A nanobody against Caenorhabditis elegans protein K02A2.1

The surface that this nanobody covers on K02A2.1, an uncharacterized protein from Caenorhabditis elegans, consists of a strand with backbone available for hydrogen bonding, neighbouring loops, and helices bearing both nonpolar and charged side chains.

Target sequence: MTSDRNGKLKPRLEAALNALKSVPCVDKQKLGAFGFCIGGLCSLDCARYRFDGIRAVISFHGTLTPIEGIPLELLDDNSIQVHHGDADKHVSKVTVDAFHEEMRARNSDFVFISHGKAMHSFTDPESAGIAPSGVGYDANAEKRSWKATLEFLKEAFA

Starting binder sequence: EVQLVESGGGVVQPGGSLRLSCAASGFNSDANILYWYRQAAGIERELIASIFYEGGTFYVDSVKGRFTISRDNSENTMYLQMNSLRAEDTGLYYCTAAGFEALEFEAIILVLYWGQGTLVTVSS

Backbone model:
Amino acid sequence: MTSDRNGKLKPRLEAALNALKSVPCVDKQKLGAFGFCIGGLCSLDCARYRFDGIRAVISFHGTLTPIEGIPLELLDDNSIQVHHGDADKHVSKVTVDAFHEEMRARNSDFVFISHGKAMHSFTDPESAGIAPSGVGYDANAEKRSWKATLEFLKEAFA
Amino acid sequence: EVQLVESGGGVVQPGGSLRLSCAASGFNSDANILYWYRQAAGIERELIASIFYEGGTFYVDSVKGRFTISRDNSENTMYLQMNSLRAEDTGLYYCTAAGFEALEFEAIILVLYWGQGTLVTVSS
């Protein structure tokens, strides 16, 4: 799926969003997305593809790998917040640095929060006790990230 | 299918009171947050009050102390008690709900659902 973002992921995300937008009482111009792990990548892609009506996206401990083969148009209609585990070995420093450069090049309104000691899946209590694999729950990081998410969404939809 | 139906609007003199109702139905998950927005002629819709499922409330300064938002979770209904009404309170009042909908690959979409609005006119 991540190897075919343009060919498989994009059309599926568009179809799902279009179905939701077809509901008469839905505000087509004020949509947000958030997700965890691969869902975090999907949420970022909603902003990166500039889908109409997406105003705010939040990614939790997801990969940050850029979409290949698309024009890097400005991200002027949405805001991005990333909750990254600083100890997440699934997302390298090179990948994080590339993400920041992408966001700068696209003039994104973004907030990147690196949670010290937090690993992959730091929001999932079921990941407790498997820290040697680079996956582990962190209650403080979970609480802090959710609080920041709620404030971010309030701003985006106030 | 999600529906939000407002009622209780009307014409009232300055200093008067009105009580708006919003009946919400058809949500796939609990509506955690309900809102009242208002729109005066020629102006963007503005948030005026919100209420959480568990009862927490928020008000903008212009209505604080005059308006009271409440909800009845058993009837899935929200209310706005409007007291000490002023001419500047005239407008179309919308009920709005925040919903969470599944998107692909464990992502979640946050979406706002809007009612059609109920008109409040404050004039002598």
């Amino acid at each position: 799926m991540t190897s075919d973002r343009n060919g498989k992921l994009k059309p599926r995300l568009e179809a799902a969003l279009n179905a939701l937008k077809s509901v008469p009482c839905v505000d087509k111009q004020k949509l947000g997305a958030f997700g965890f792990c691969i869902g975090g990548l999907c949420s970022l892609d909603c902003a990166r593809y500039r889908f109409d009506g997406i105003r705010a996206v939040i990614s939790f401990h997801g990969t940050l790998t850029p979409i290949e083969g698309i024009p890097l148009e400005l991200l002027d209609d949405n805001s991005i917040q990333v909750h990254h585990g600083d100890a997440d070995k699934h997302v390298s420093k090179v990948t994080v640095d590339a993400f920041h450069e992408e966001m700068r090049a696209r003039n994104s309104d973004f907030v990147f929060i690196s949670h010290g000691k937090a690993m992959h899946s730091f929001t999932d209590p079921e990941s407790a006790g498997i820290a040697p694999s680079g996956v582990g729950y962190d209650a403080n990081a979970e609480k802090r990230s959710w609080k920041a998410t709620l404030e971010f969404l309030k701003e985006a939809f106030a | 299918e999600v529906q939000l139906v407002e009622s209780g609007g009307g014409v009232v003199q300055p200093g008067g009171s009105l009580r708006l109702s919003c009946a919400a139905s058809g949500f796939n998950s609990d509506a955690n947050i309900l809102y009242w927005y208002r729109q005066a002629a020629g102006i963007e819709r503005e948030l005026i009050a919100s209420i959480f499922y568990e009862g927490g409330t928020f008000y903008v300064d212009s209505v604080k102390g005059r308006f009271t938002i409440s909800r009845d979770n058993s009837e899935n209904t929200m209310y706005l008690q409007m007291n000490s009404l002023r001419a500047e309170d005239t407008g179309l009042y919308y009920c709005t709900a925040a919903g969470f909908e599944a998107l692909e690959f464990e992502a979640i979409i946050l979406v706002l659902y809007w009612g059609q609005g109920t008109l409040v006119t404050v004039s002598s």

The binder's CDR3 loop pairs with the target's backbone at Gly32 and Phe34, and its side chains reach helical target residues such as Leu20 and Phe157. Numbering is sequential along each chain, with no antibody scheme applied. All structures are computer models, and all outcomes are predicted from them rather than measured. Each candidate is built on, and compared with, the best design so far, called the template.

1. E101D, I109Y and V111M alter three CDR3 residues that touch the target's Leu20. Ile109 also meets target Leu17 and Ala33, and Val111 meets target Val26 and Leu31. Once these changes are introduced, the predicted binding becomes far weaker. No reliable pose emerges. Larger side chains may crowd this nonpolar patch, but no single change can be blamed.

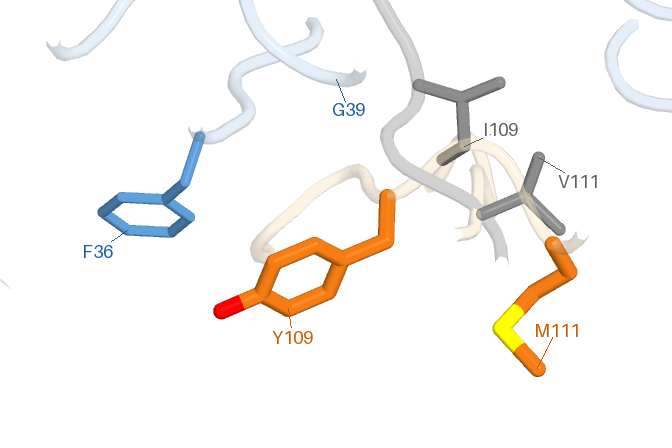
I109Y and V111M near target Phe36 and Gly39, with the old binder laid onto the new pose, old side chains gray, new ones orange and target residues blue. Here and below, any dashes link polar atoms that lie close in one sampled model; the description keeps to bonds found in a majority of the models.

2. Y113I replaces a CDR3 tyrosine that rests against the target's Cys25 and Val26. On evaluation, this candidate is predicted to bind far more weakly than the template. Its placement is uncertain, so contacts cannot explain the loss, though a branched isoleucine may be a poor substitute for a flat ring against this loop.

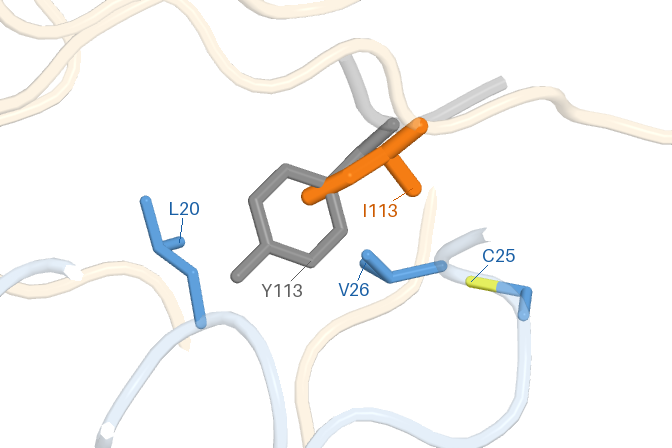
Y113I with target Leu20, Cys25 and Val26, the old binder overlaid on the new pose.

3. E106G removes a CDR3 glutamate that only grazes the target's Gly35, Phe36 and Gly39. Put simply, the change makes the modelled binder stick more tightly, and it enters the template. Gly106 makes no steady contact, so the gain probably comes from removing a carboxylate that has no charged partner at the interface.

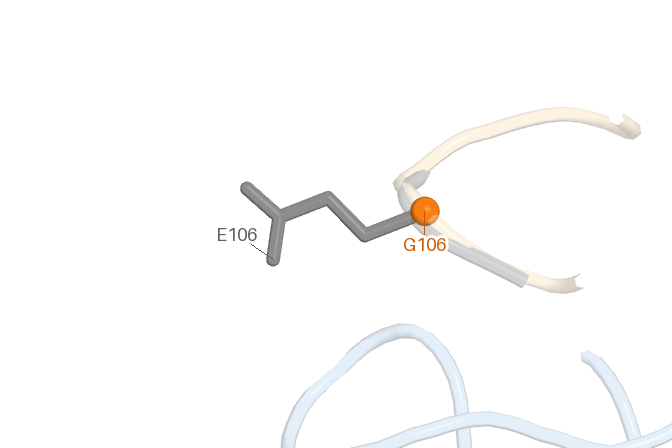
E106G, with no target residue close enough to be drawn.

4. F100L, E104A and L110W all fall in CDR3. Phe100 touches target Phe34, Glu104 forms a salt bridge with target Arg12, and Leu110 lies against target Gly32, Leu153 and Phe157. With these changes, the binder becomes slightly weaker in prediction, and the template stands. Leu100 and Trp110 keep their predecessors' partners, whereas Ala104 gives up the salt bridge, one possible source of the small loss.

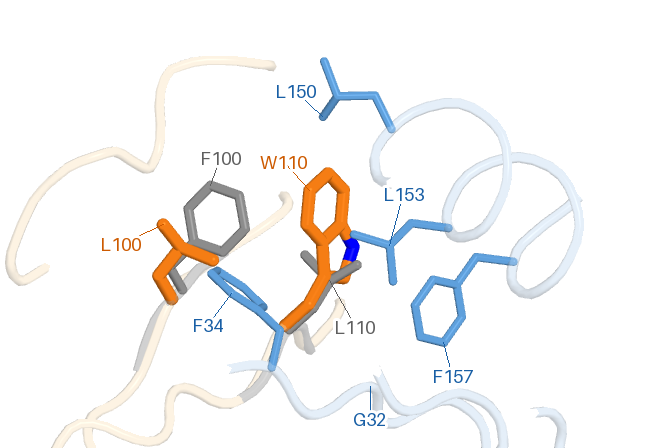
L110W and F100L with target Gly32, Phe34, Leu153 and Phe157.

5. A107L, I108Y and L110Q alter the CDR3 segment along the target's strand, where Ala107 touches target Gly39, Ile108 pairs with target Phe34, and Leu110 pairs with target Gly32. This candidate is expected to bind about as strongly as the template and is set aside. Leu107 reaches target Cys42 and Ser43 and Tyr108 adds target Phe36, but Gln110 loses target Leu153. Gains and losses may cancel.

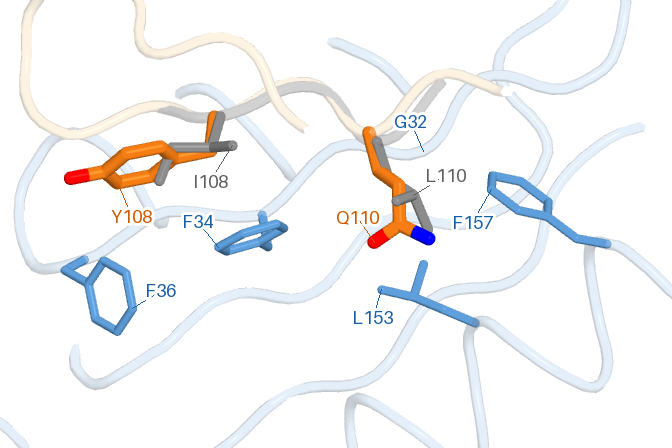
L110Q and I108Y with target Gly32, Phe34, Phe36, Leu153 and Phe157.

6. E104I, F105M and V111H replace the binder's partner for target Arg12, a ring touching target Met1, Leu9, Ile38 and Cys42, and a valine against target Val26 and Leu31. Together they make the binder stick far less tightly in the model, with no dependable pose. A bulky, polar histidine may suit its nonpolar site poorly, although its effect is not isolated.

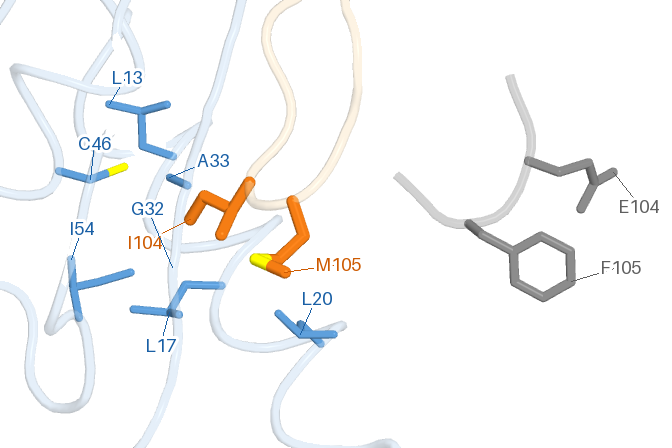
E104I and F105M near target Leu13, Leu17 and Leu20, the old binder overlaid on the new pose.

7. I109Y and L110S change CDR3 neighbours: Ile109 contacts the target's Leu17, Leu20, Leu31 and Ala33, while Leu110 faces its Leu153 and Phe157. Once both are introduced, computed binding becomes far weaker, and the binder cannot be placed reliably. Tyr109 is shared with candidate 1, which suggests that its ring is too large here, though Ser110 also removes nonpolar surface.

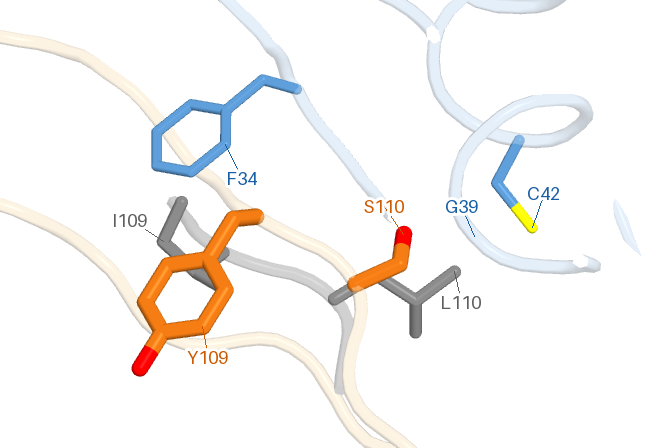
L110S and I109Y near target Phe34, Gly39 and Cys42, the old binder overlaid on the new pose.

8. F100L and L110W return without E104A, replacing the ring on target Phe34 and the leucine against target Leu153 and Phe157. Predicted binding matches that of the template, which is retained. Both new residues keep the old partners. The comparison points to E104A as the likely cause of the slight loss in candidate 4.

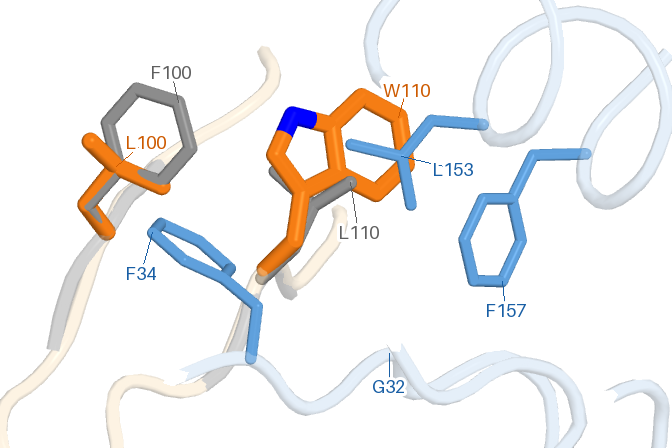
L110W and F100L with target Gly32, Phe34, Leu153 and Phe157.

9. E101V and L103Q alter a CDR3 glutamate touching target Leu20 and a leucine lying along target Leu13, Ala16 and Leu17. The modelled binder sticks much as before, and neither change is kept. Val101 still meets Leu20, while Gln103 only brushes the helix. Either the leucine contributes little, or the more nonpolar valine compensates.

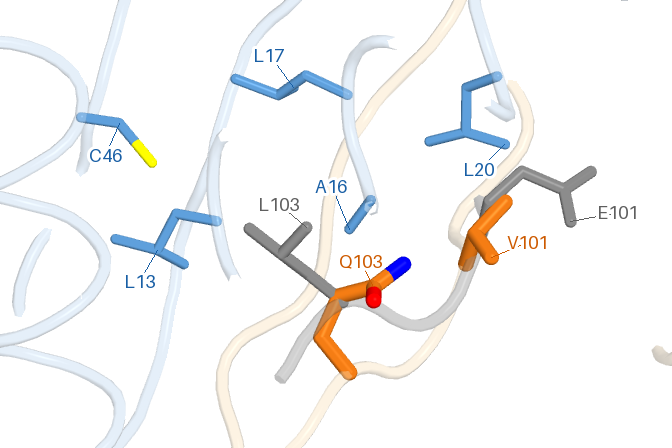
L103Q and E101V with target Leu13, Ala16, Leu17 and Leu20.

10. F52D, L110I and L112K span two loops. In CDR2, Phe52 leans on target Lys154. In CDR3, Leu110 touches target Gly32, Leu153 and Phe157, and Leu112 touches target Lys30 and Phe157. With these changes, the binder becomes far tighter in prediction, and all three enter the template. Asp52 forms a salt bridge with Lys154, despite the target's like-charged Glu151 nearby. Ile110 adds target Ala33 and Phe34, and Lys112 gains hydrogen bonds to the backbone of Lys30 and Phe157. Charge pairing, hydrogen bonding and isoleucine's preference for strands may all contribute.

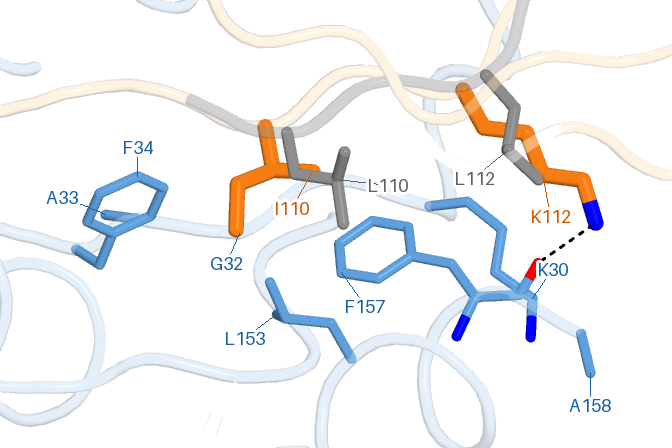
L110I and L112K with target Lys30, Ala33, Phe34, Leu153 and Phe157.

11. G106Q restores a side chain where the binder's glycine skims target Phe34, Gly35, Phe36 and Gly39. This candidate is computed to bind about as strongly as the template, so glycine stays. Gln106 lies against Phe36 and makes a backbone hydrogen bond with it. Since glutamine resembles glutamate in size, the original drawback here was probably charge.

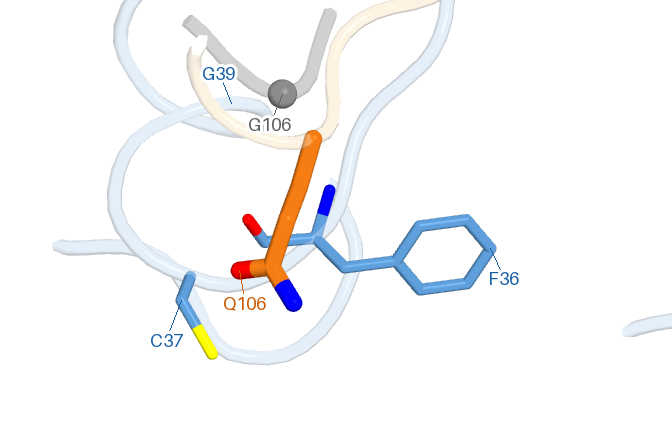
G106Q with target Phe36, Cys37 and Gly39.

12. F105V shrinks the CDR3 residue touching the target's Met1, Leu13 and Cys42. In short, the binder is expected to stick much as before, and the change is dropped. Val105 keeps Met1 and Cys42 and reaches target Leu9, so a ring seems unnecessary. The binder's Glu104 loses its salt bridge without evident cost.

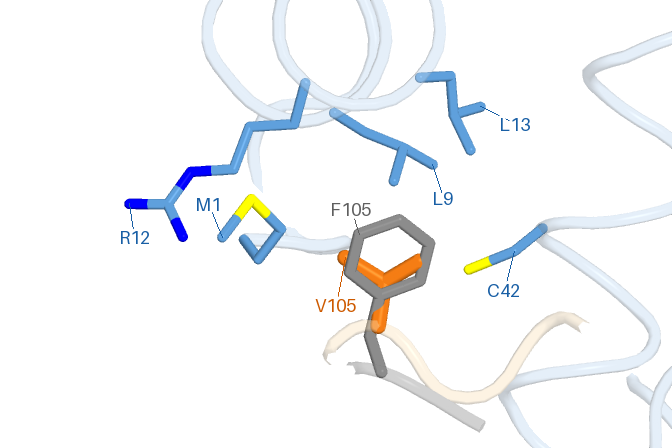
F105V with target Met1, Leu9, Leu13 and Cys42.

13. I110Y replaces the isoleucine seated among the target's Gly32, Ala33, Phe34, Leu153 and Phe157. Once it is introduced, predicted binding becomes far weaker. Tyr110 keeps the backbone bond to Gly32 but loses Ala33 and Phe34, and the binder's Ile33 and Tyr35 lose contacts with the nearby helix. Tryptophan was tolerated in place of leucine, so bulk alone is an unlikely explanation. The loss may reflect isoleucine's particular fit in this template.

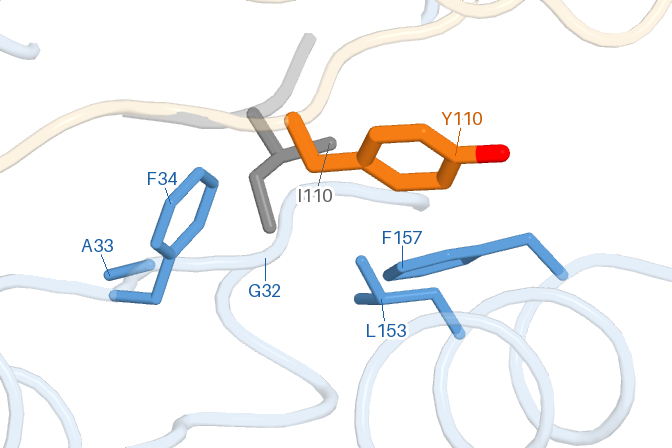
I110Y with target Gly32, Ala33, Phe34, Leu153 and Phe157.

14. V111A trims the CDR3 valine touching target Leu20 and Val26. On evaluation, the candidate is predicted to bind slightly more strongly, and it becomes the template. Ala111 keeps both partners, while the binder's residues 107 to 109 gain contacts with target Gly39, Phe36 and Ala16. A smaller side chain may let the loop settle closer.

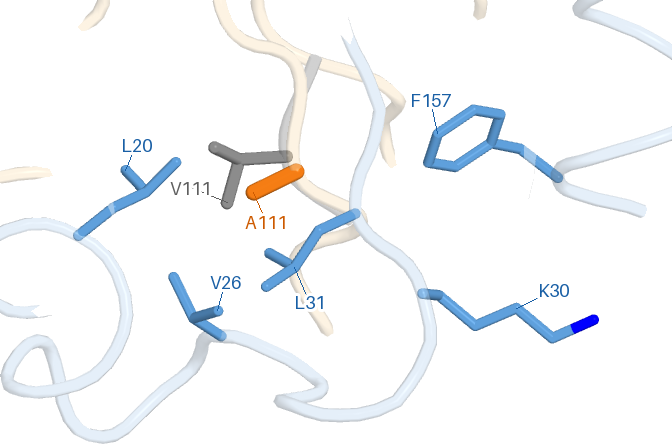
V111A with target Leu20, Val26 and Leu31.

15. A98V and A107L enlarge two CDR3 alanines, which touch target Phe157 and Gly39 respectively. The pair makes the modelled binder stick more tightly, and both are carried forward. Val98 stays on Phe157, Leu107 extends to target Cys42 and Ser43, and the binder's Phe100 gains target Trp146. Added nonpolar burial is the likely reason, though neither change is tested alone.

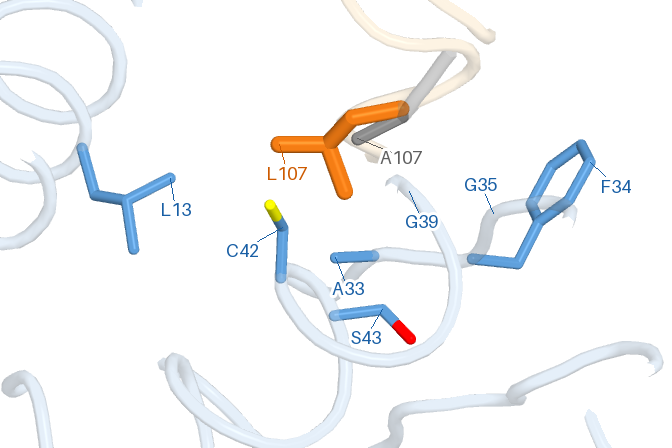
A107L with target Gly39, Cys42 and Ser43.

16. D30S and I109L change a CDR1 aspartate with no lasting target contact and the CDR3 isoleucine on target Ala16 and Leu20. The binder becomes neither tighter nor weaker in prediction, and the template stands. Ser30 remains unengaged, and Leu109 adds target Leu17. This site seems to accept either aliphatic isomer.

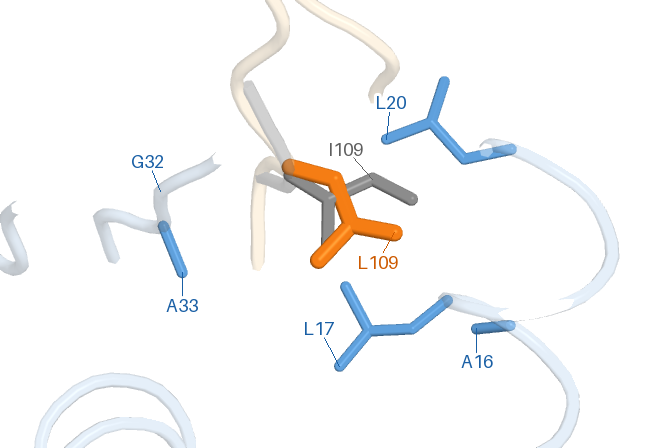
I109L with target Ala16, Leu17 and Leu20.

17. E104M removes the CDR3 glutamate that forms a salt bridge with target Arg12. This candidate is expected to bind about as well as the template and is not adopted. Met104 lies against target Met1, Arg12 and Leu13, so nonpolar contact may make up for the lost charge pair.

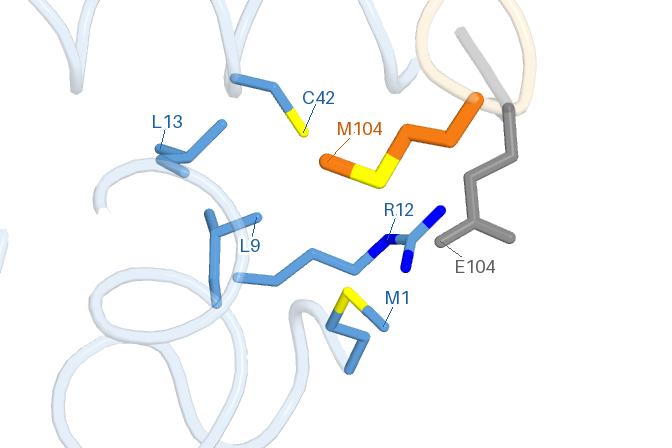
E104M with target Met1, Arg12 and Leu13.

18. E54D and E104M shorten a CDR2 glutamate touching target Leu150 and again replace the partner of target Arg12. Put simply, the binder is predicted to stick as before, and neither change is kept. Asp54 still touches Leu150, and Met104 meets target Met1 and Arg12, suggesting that side-chain length at position 54 matters little.

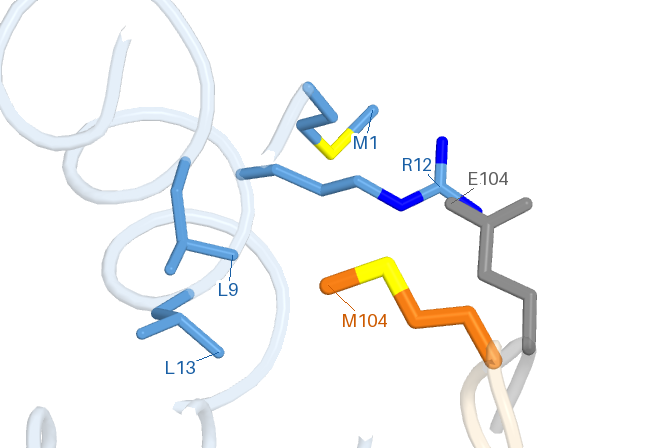
E104M with target Met1, Leu9, Arg12 and Leu13.

The best design is candidate 15, which carries F52D, A98V, E106G, A107L, L110I, V111A and L112K. It is predicted to bind far more strongly than the starting binder, with a confidently modelled interface.

Final binder sequence: EVQLVESGGGVVQPGGSLRLSCAASGFNSDANILYWYRQAAGIERELIASIDYEGGTFYVDSVKGRFTISRDNSENTMYLQMNSLRAEDTGLYYCTAVGFEALEFGLIIIAKYWGQGTLVTVSS

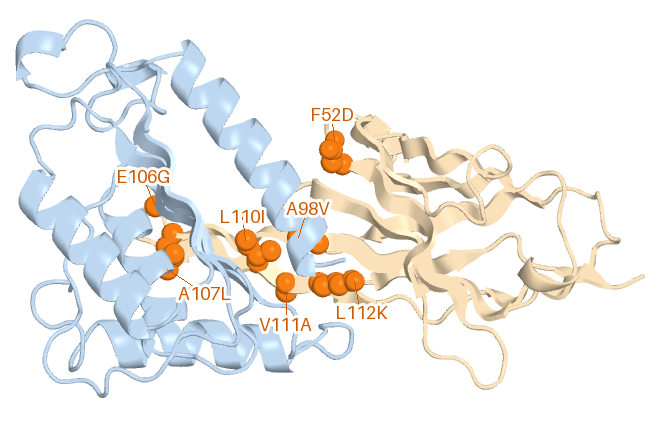
The whole final complex, with the target pale blue, the binder pale orange and side chains that differ from the start as orange spheres.

The predictions favor a binder whose residues 105 to 114 run along the target's backbone, hydrogen bonding at intervals from Gly39 to Cys25. On that segment they favor isoleucine at 110, between the target's strand and its Leu153 and Phe157, along with isoleucine or leucine at 109, a small nonpolar residue at 111, tyrosine at 113 and an uncharged residue at 106.

Other preferences rest on grouped changes: Asp52 opposite target Lys154, Lys112 within reach of the target's backbone, and nonpolar Val98 and Leu107. Binder positions 100, 104 and 105 are more permissive, accepting leucine, methionine and valine respectively.

The predictions argue against tyrosine at binder position 110, isoleucine at 113 and glutamate at 106. With less certainty, because these were tried only in combination, they also disfavor tyrosine at 109 and methionine or histidine at 111.